A nanobody against dTDP-6-deoxy-3,4-keto-hexulose isomerase

This site on the Arenibacter dTDP-6-deoxy-3,4-keto-hexulose isomerase mixes basic, acidic and nonpolar side chains across strands, loops and a helical stretch. A binder that covers it has to compensate polar groups for the water they lose while also matching the shape of the surface. The structures and binding changes described here all come from computation, and none has been checked by experiment.

Target sequence: MKGAFTIEGSSFVDQRGEIKFFNSFDMSKVVRFYEITPSSTDIIRAWQGHSFEKKWFYCHSGSFVINIVNITDHNSPATEVGPKRFELNADNPFILEVPGGNATGFKASLPHSKLMVFSNFTLEESAKDDIRFPIETWKATW

Starting nanobody (VHH) sequence: QVQLQESGGGLVQAGGSLRLSCAASGSDISDLSTGWYRQAPGKQREFVAISNARNAYSAGSVKGRFTISRDNAKNTVYLQMNSLEPEDTAVYYCNVWQGDPDYWGQGTQVTVSA

The two are predicted to dock like this:
Amino acid sequence: MKGAFTIEGSSFVDQRGEIKFFNSFDMSKVVRFYEITPSSTDIIRAWQGHSFEKKWFYCHSGSFVINIVNITDHNSPATEVGPKRFELNADNPFILEVPGGNATGFKASLPHSKLMVFSNFTLEESAKDDIRFPIETWKATW
Amino acid sequence: QVQLQESGGGLVQAGGSLRLSCAASGSDISDLSTGWYRQAPGKQREFVAISNARNAYSAGSVKGRFTISRDNAKNTVYLQMNSLEPEDTAVYYCNVWQGDPDYWGQGTQVTVSA
Repeated sequence: MKGAFTIEGSSFVDQRGEIKFFNSFDMSKVVRFYEITPSSTDIIRAWQGHSFEKKWFYCHSGSFVINIVNITDHNSPATEVGPKRFELNADNPFILEVPGGNATGFKASLPHSKLMVFSNFTLEESAKDDIRFPIETWKATW
Repeated sequence: QVQLQESGGGLVQAGGSLRLSCAASGSDISDLSTGWYRQAPGKQREFVAISNARNAYSAGSVKGRFTISRDNAKNTVYLQMNSLEPEDTAVYYCNVWQGDPDYWGQGTQVTVSA
């Protein structure tokens, strides 16, 4: 599977509060996670690519726009294929799975939004698989 | 973990050249993505050049004039700036990505006089 896709979450609500759960998320290969809280809704982080690393994105507070682009050639990426846009919102939970071979960019849509990121690579492995492209490489809607 | 120190800035006449250096310590940056950015007074920081292990990109405004390179033996990234114009006047920052986190130097001033 070469494209990004969503893993649906569910929630249970009662007088004690809410439990959000993602029982279809197979975490057996996850070895690392981190959290991003952008300083404002004006911050765009783009583009980070990976050849092999897989990442999972979960907005647990606020809202994010995430754009995903399949990298066709690391040396001369095709710009004709537009990004696929996902909106992640804490009120409608899902996890966005992004396999290797893709570049990602994101922006918070609400102040103080928090994005959890899981990875199947250690930091050392990820650093050697990291590929950066300028923000203008692909035109995206943020 | 990674500490970055830029150098090589200064005052230069239009049409001149400068070579900026970004010396890294604390970790080996040989396989890491690196970049140069600049910020002129009253403007947002803007992309100048990025170097990955496999390729490099330059901003359209500096394409053909500025070249990013590296010397892995010295753990150092360079920005060769040729045909400098007054519009290139800015503080230039080195940036290194160690996976997801990135690190910035303190910046070096480049001033291009007419």

Residues are numbered sequentially along each chain, without an antibody numbering scheme. All substitutions are in the binder, and each variant is made from, and compared with, the best design so far.

1. Y57W changes a CDR2 tyrosine that hydrogen bonds to the backbone of target H74 and rests against target F133 and P134. Predicted binding after Y57W is far weaker. The variant has no reliable modelled placement, so its contacts are unknown, but the larger indole may not fit the space available. The starting design is kept.

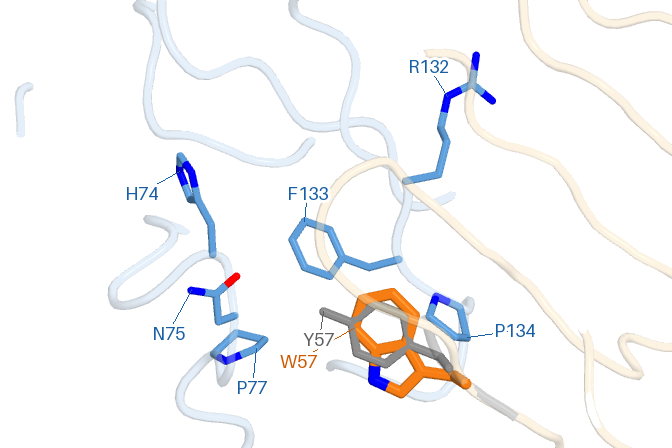
Y57W near target H74, F133 and P134, with the old side chain in gray, the new one in orange and target residues in blue. Only one of the repeated predictions is pictured each time, with dashes for its possible hydrogen bonds; the text counts only contacts that most of the models share.

2. I50W+N52Q alters two CDR2 residues. I50 lies against target R132 and P134, while N52 contacts target I131 and R132 and hydrogen bonds to the R132 backbone. In the prediction, the pair seems to hurt binding badly. No dependable complex emerges. Both side chains grow and could crowd the target strand, although their effects cannot be separated.

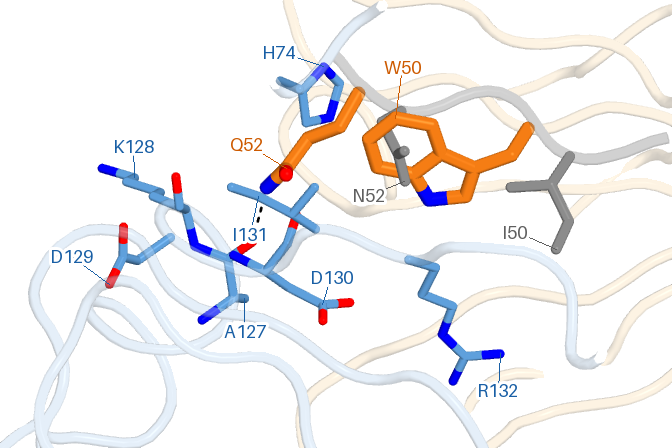
I50W+N52Q with target D130, I131 and R132.

3. G99L adds a side chain to a CDR3 glycine whose backbone hydrogen bonds to target R132. Following G99L, the binder is expected to bind much less tightly. Its position on the target is uncertain. Glycine needs little room and allows unusual backbone angles, and the loop may depend on either property.

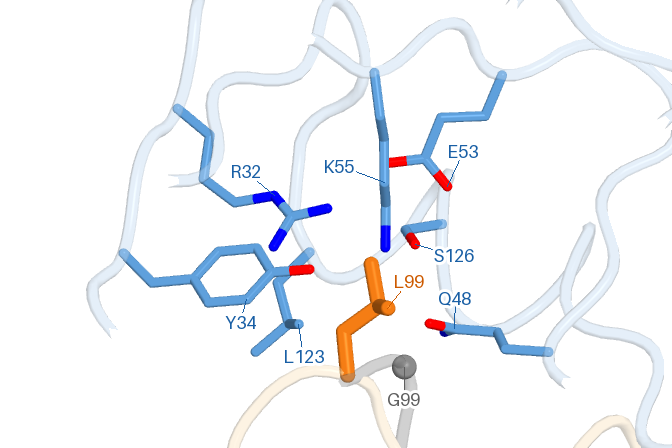
G99L, laid onto the earlier design's pose, with target R32, Y34 and L123.

4. S33E replaces a CDR1 serine that touches target R132 and hydrogen bonds to both the backbone and the side chain of target D130. Computed binding after S33E is far weaker. The model does not settle on a bound arrangement. Glutamate is probably too long for this close approach, and its charge may also repel target D130.

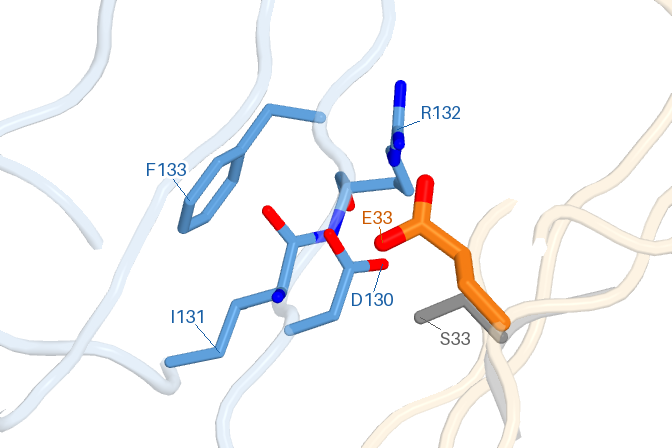
S33E, superimposed on the earlier design's pose, with target D130, I131 and R132.

5. G99R returns to the CDR3 glycine and its backbone hydrogen bond to target R132. This substitution seems to hurt predicted binding severely. No trustworthy contacts can be read. Since leucine and arginine both fare poorly, losing glycine's small size or flexibility is a likelier shared cause than charge.

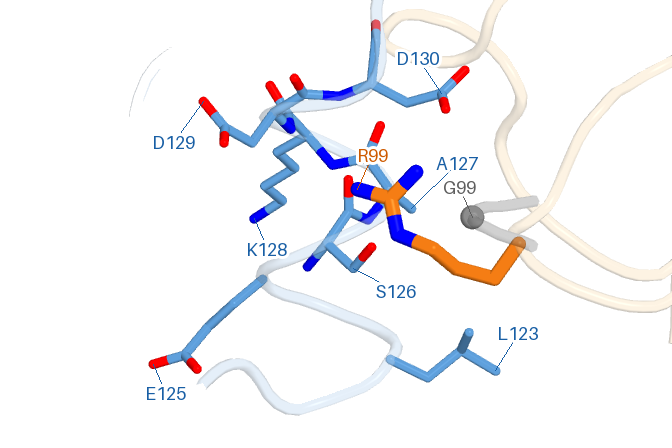
G99R, laid onto the earlier design's pose, with target L123, S126, A127 and D130.

6. I50Y changes only the CDR2 isoleucine that sits against target R132 and P134. With I50Y, the binder is predicted to hold the target far less tightly. It cannot be placed with confidence. A long, rigid aromatic side chain plausibly fits poorly where a compact aliphatic one lies against the target.

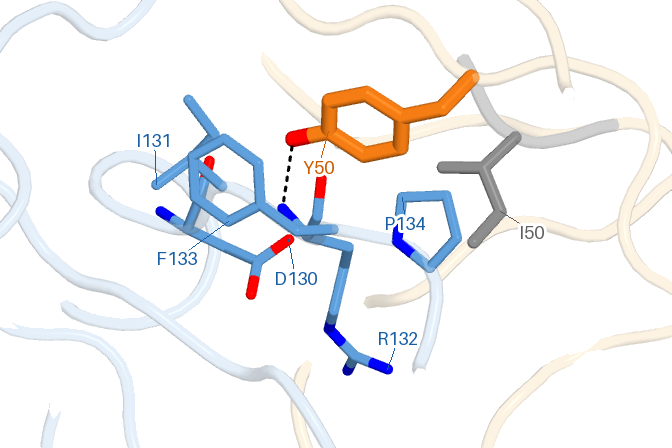
I50Y with target R132, F133 and P134.

7. D100E lengthens a CDR3 aspartate by one methylene. D100 forms salt bridges with target R32 and K55, hydrogen bonds to target Y34 and Q48, and leans on Y34. Predicted binding after D100E is stronger, and the substitution is carried forward. E100 keeps both salt bridges and both Y34 interactions, but loses the Q48 bond and comes near the like charge of target E53. The contacts alone do not explain the gain, though the extra reach may let the carboxylate meet the basic pair with less strain.

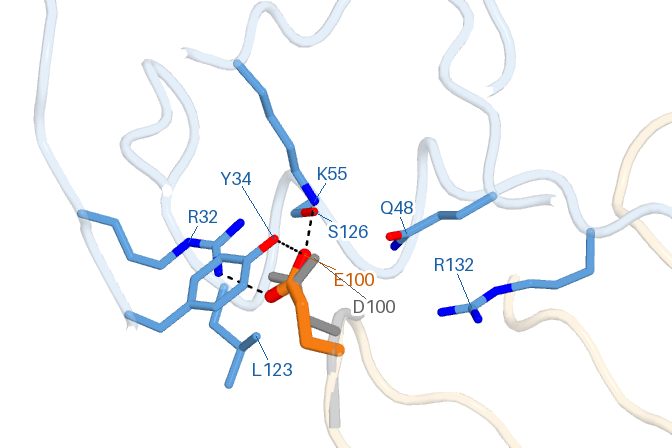
D100E with target R32, Y34, Q48 and K55.

8. I50D puts a carboxylate in place of the CDR2 isoleucine that contacts target R132 and P134. As modelled, it seems to hurt binding greatly. No credible complex is found. Although an arginine is nearby, burying a charge and giving up nonpolar contact probably cost more than any pairing returns. Together with the aromatic variants, this suggests a need for a medium-sized hydrophobic residue.

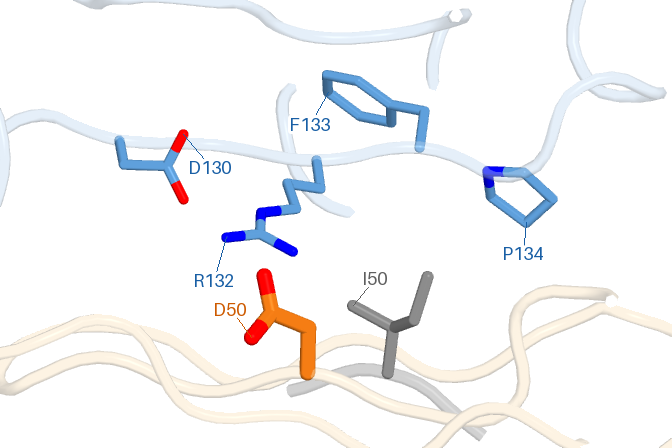
I50D with target D130, R132 and P134.

9. R54I+Q98R changes two peripheral residues. R54 in CDR2 grazes target S51 and N75, and Q98 in CDR3 only just reaches target L123 and A127. Following these substitutions, the binder is expected to bind far less tightly. Its placement is unresolved, and such light original contacts do not explain so large a loss. Either substitution, or both, could be responsible.

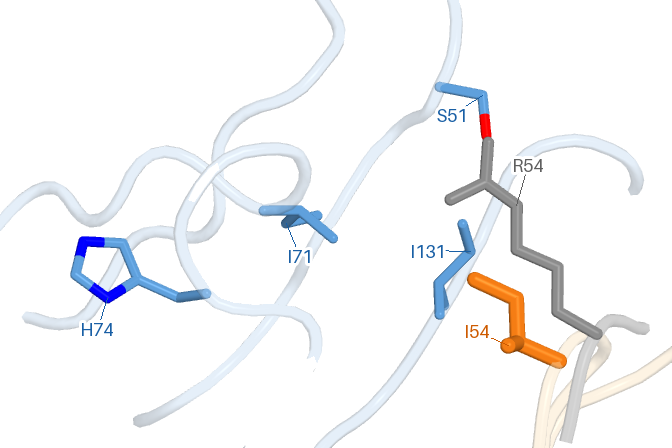
R54I with target S51, I71, H74 and I131.

10. E100R reverses the charge of the CDR3 glutamate that pairs with target R32 and K55 and hydrogen bonds to target Y34. Modelled binding after E100R is much weaker. There is no reliable structure to inspect, but arginine cannot keep those salt bridges and would likely be repelled by both basic partners.

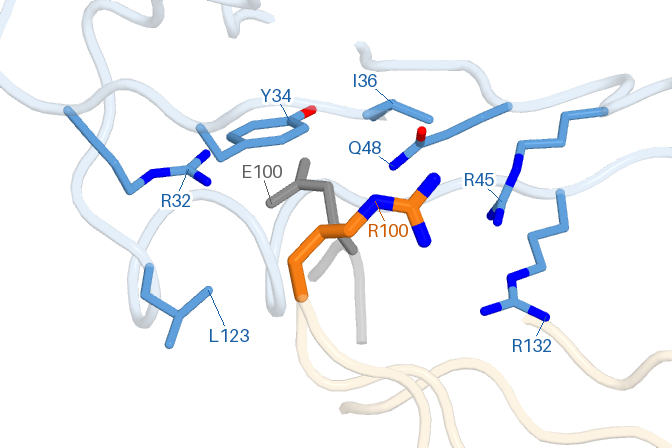
E100R with target R32, Y34, R45 and R132.

11. N55M+Y57H replaces two CDR2 residues that hydrogen bond to the backbone of target H74, with Y57 also lying against target F133 and P134. The combination seems very damaging to predicted binding. The bound geometry is left uncertain. Methionine lacks asparagine's amide and histidine is shorter and more polar than tyrosine, so the hold on the H74 loop may be lost, but neither change is tested alone.

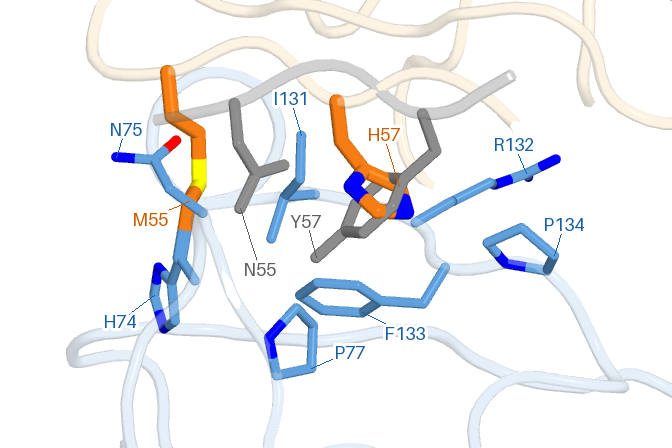
N55M+Y57H with target H74, N75, F133 and P134.

12. S33H places an imidazole at the CDR1 serine that hydrogen bonds to target D130 and touches target R132. With S33H, the binder is predicted to bind much less tightly. No well-defined complex results. Histidine and glutamate differ in charge but are both larger than serine, which points to limited room here.

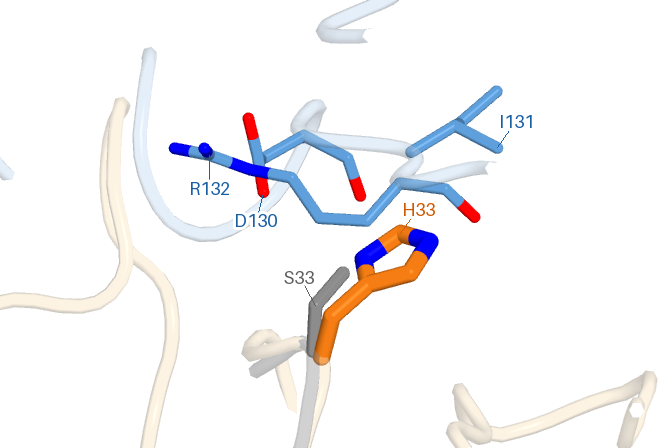
S33H, superimposed on the earlier design's pose, with target D130, I131 and R132.

13. E100W puts a large aromatic in place of the CDR3 glutamate that bridges target R32 and K55 and lies against target Y34. Computed binding after E100W is far weaker. The new contacts cannot be assigned with confidence. A neutral residue fares poorly here, as a positive one does, so the basic pair probably needs a carboxylate partner.

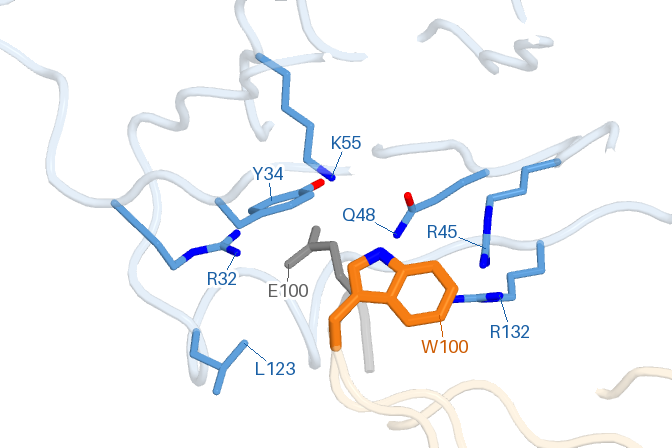
E100W with target R32, Y34, Q48 and K55.

14. P101F replaces a CDR3 proline that only brushes target L123. In the prediction, P101F seems to help binding, and it joins D100E in the best design so far. F101 now packs against L123, and binder N55 gains a packing contact with target H74. The phenyl ring likely covers nonpolar surface on the target helix that proline hardly reaches.

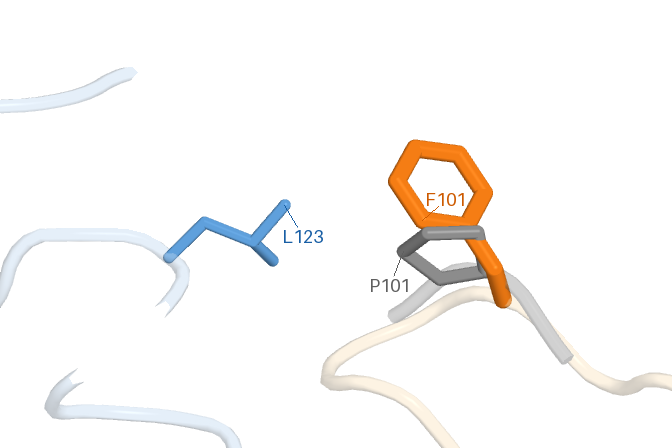
P101F with target L123.

15. L32R+N52Y alters CDR1 and CDR2. Binder L32 rests on target A127, while N52 contacts target I131 and hydrogen bonds to the backbone of target R132. Following this pair, the binder is expected to bind far less tightly. The new arginine still touches A127, and Y52 lies against target I131 and F133 without the backbone bond. Elsewhere, binder S33 loses its bond to the target D130 side chain, N55 its bond to the target H74 backbone, and Y57 its contact with target F133. The bulky tyrosine may displace CDR2, though the arginine could also contribute.

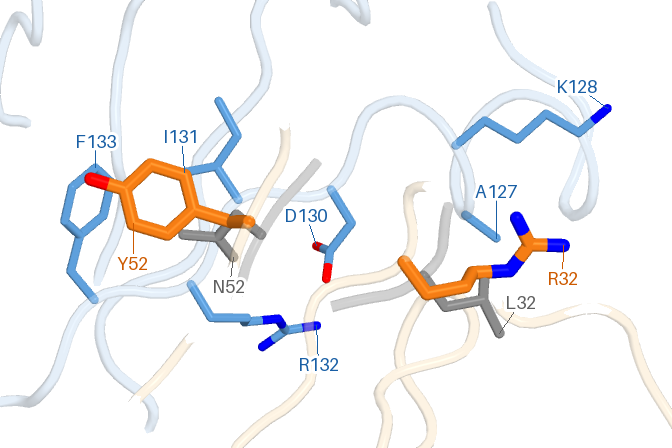
L32R+N52Y with target A127, I131, R132 and F133.

16. R54T+Y57V shortens two CDR2 side chains. In the best design so far, R54 hydrogen bonds to target H74, while Y57 bonds to the H74 backbone and contacts target P77 and F133. Predicted binding after R54T+Y57V is stronger, and both substitutions are kept. T54 retains a bond to H74, V57 only skims target F133 and P134, and binder S33 loses its bond to the target D130 side chain. These contacts do not account for the improvement. Smaller side chains may let the loop settle more easily, but neither substitution can be credited alone.

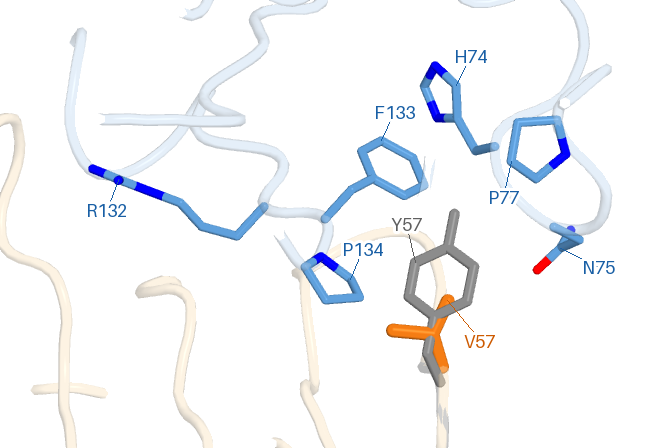
Y57V with target H74, P77, F133 and P134.

The best design overall carries R54T+Y57V+D100E+P101F. It is predicted to bind far better than the starting nanobody, and its interface is modelled with confidence.

Final sequence: QVQLQESGGGLVQAGGSLRLSCAASGSDISDLSTGWYRQAPGKQREFVAISNATNAVSAGSVKGRFTISRDNAKNTVYLQMNSLEPEDTAVYYCNVWQGEFDYWGQGTQVTVSA

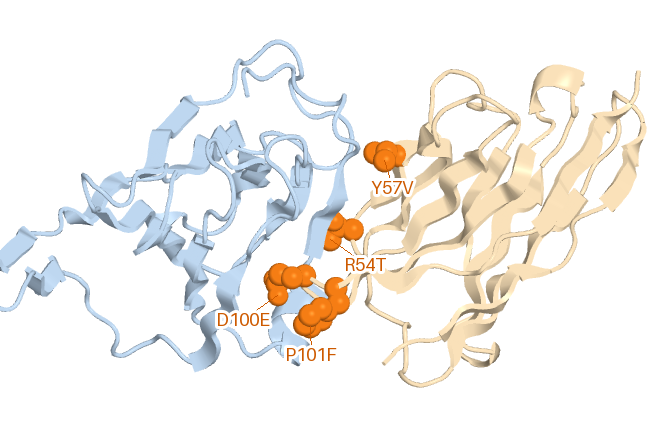
The whole final complex, with the target in pale blue, the binder in pale orange and the side chains that differ from the start as orange spheres.

Against this target, the predictions favor an acidic residue at binder position 100, with glutamate preferred to aspartate, to pair with target R32 and K55 and hydrogen bond to target Y34. Beside it, they favor a large nonpolar residue, here F101, against target L123. Each of these preferences is supported by a single substitution.

The target stretch from D130 to P134 appears to call for compact side chains and backbone hydrogen bonds. The predictions favor keeping the binder's small polar S33 at target D130, and its aliphatic I50, amide-bearing N52 and flexible G99 around target R132, although N52 is changed only in pairs. Binder W97, F47, L32 and D31 add packing on target R132, P134, A127 and K128 respectively, but none is varied alone. At target H74, the short polar binder residues T54 and N55 supply the hydrogen bonds, and position 57 need not be aromatic, at least alongside T54.

The predictions disfavor larger residues at binder positions 33 and 99, aromatic or acidic residues at 50, tryptophan at 57, and loss of the carboxylate at 100.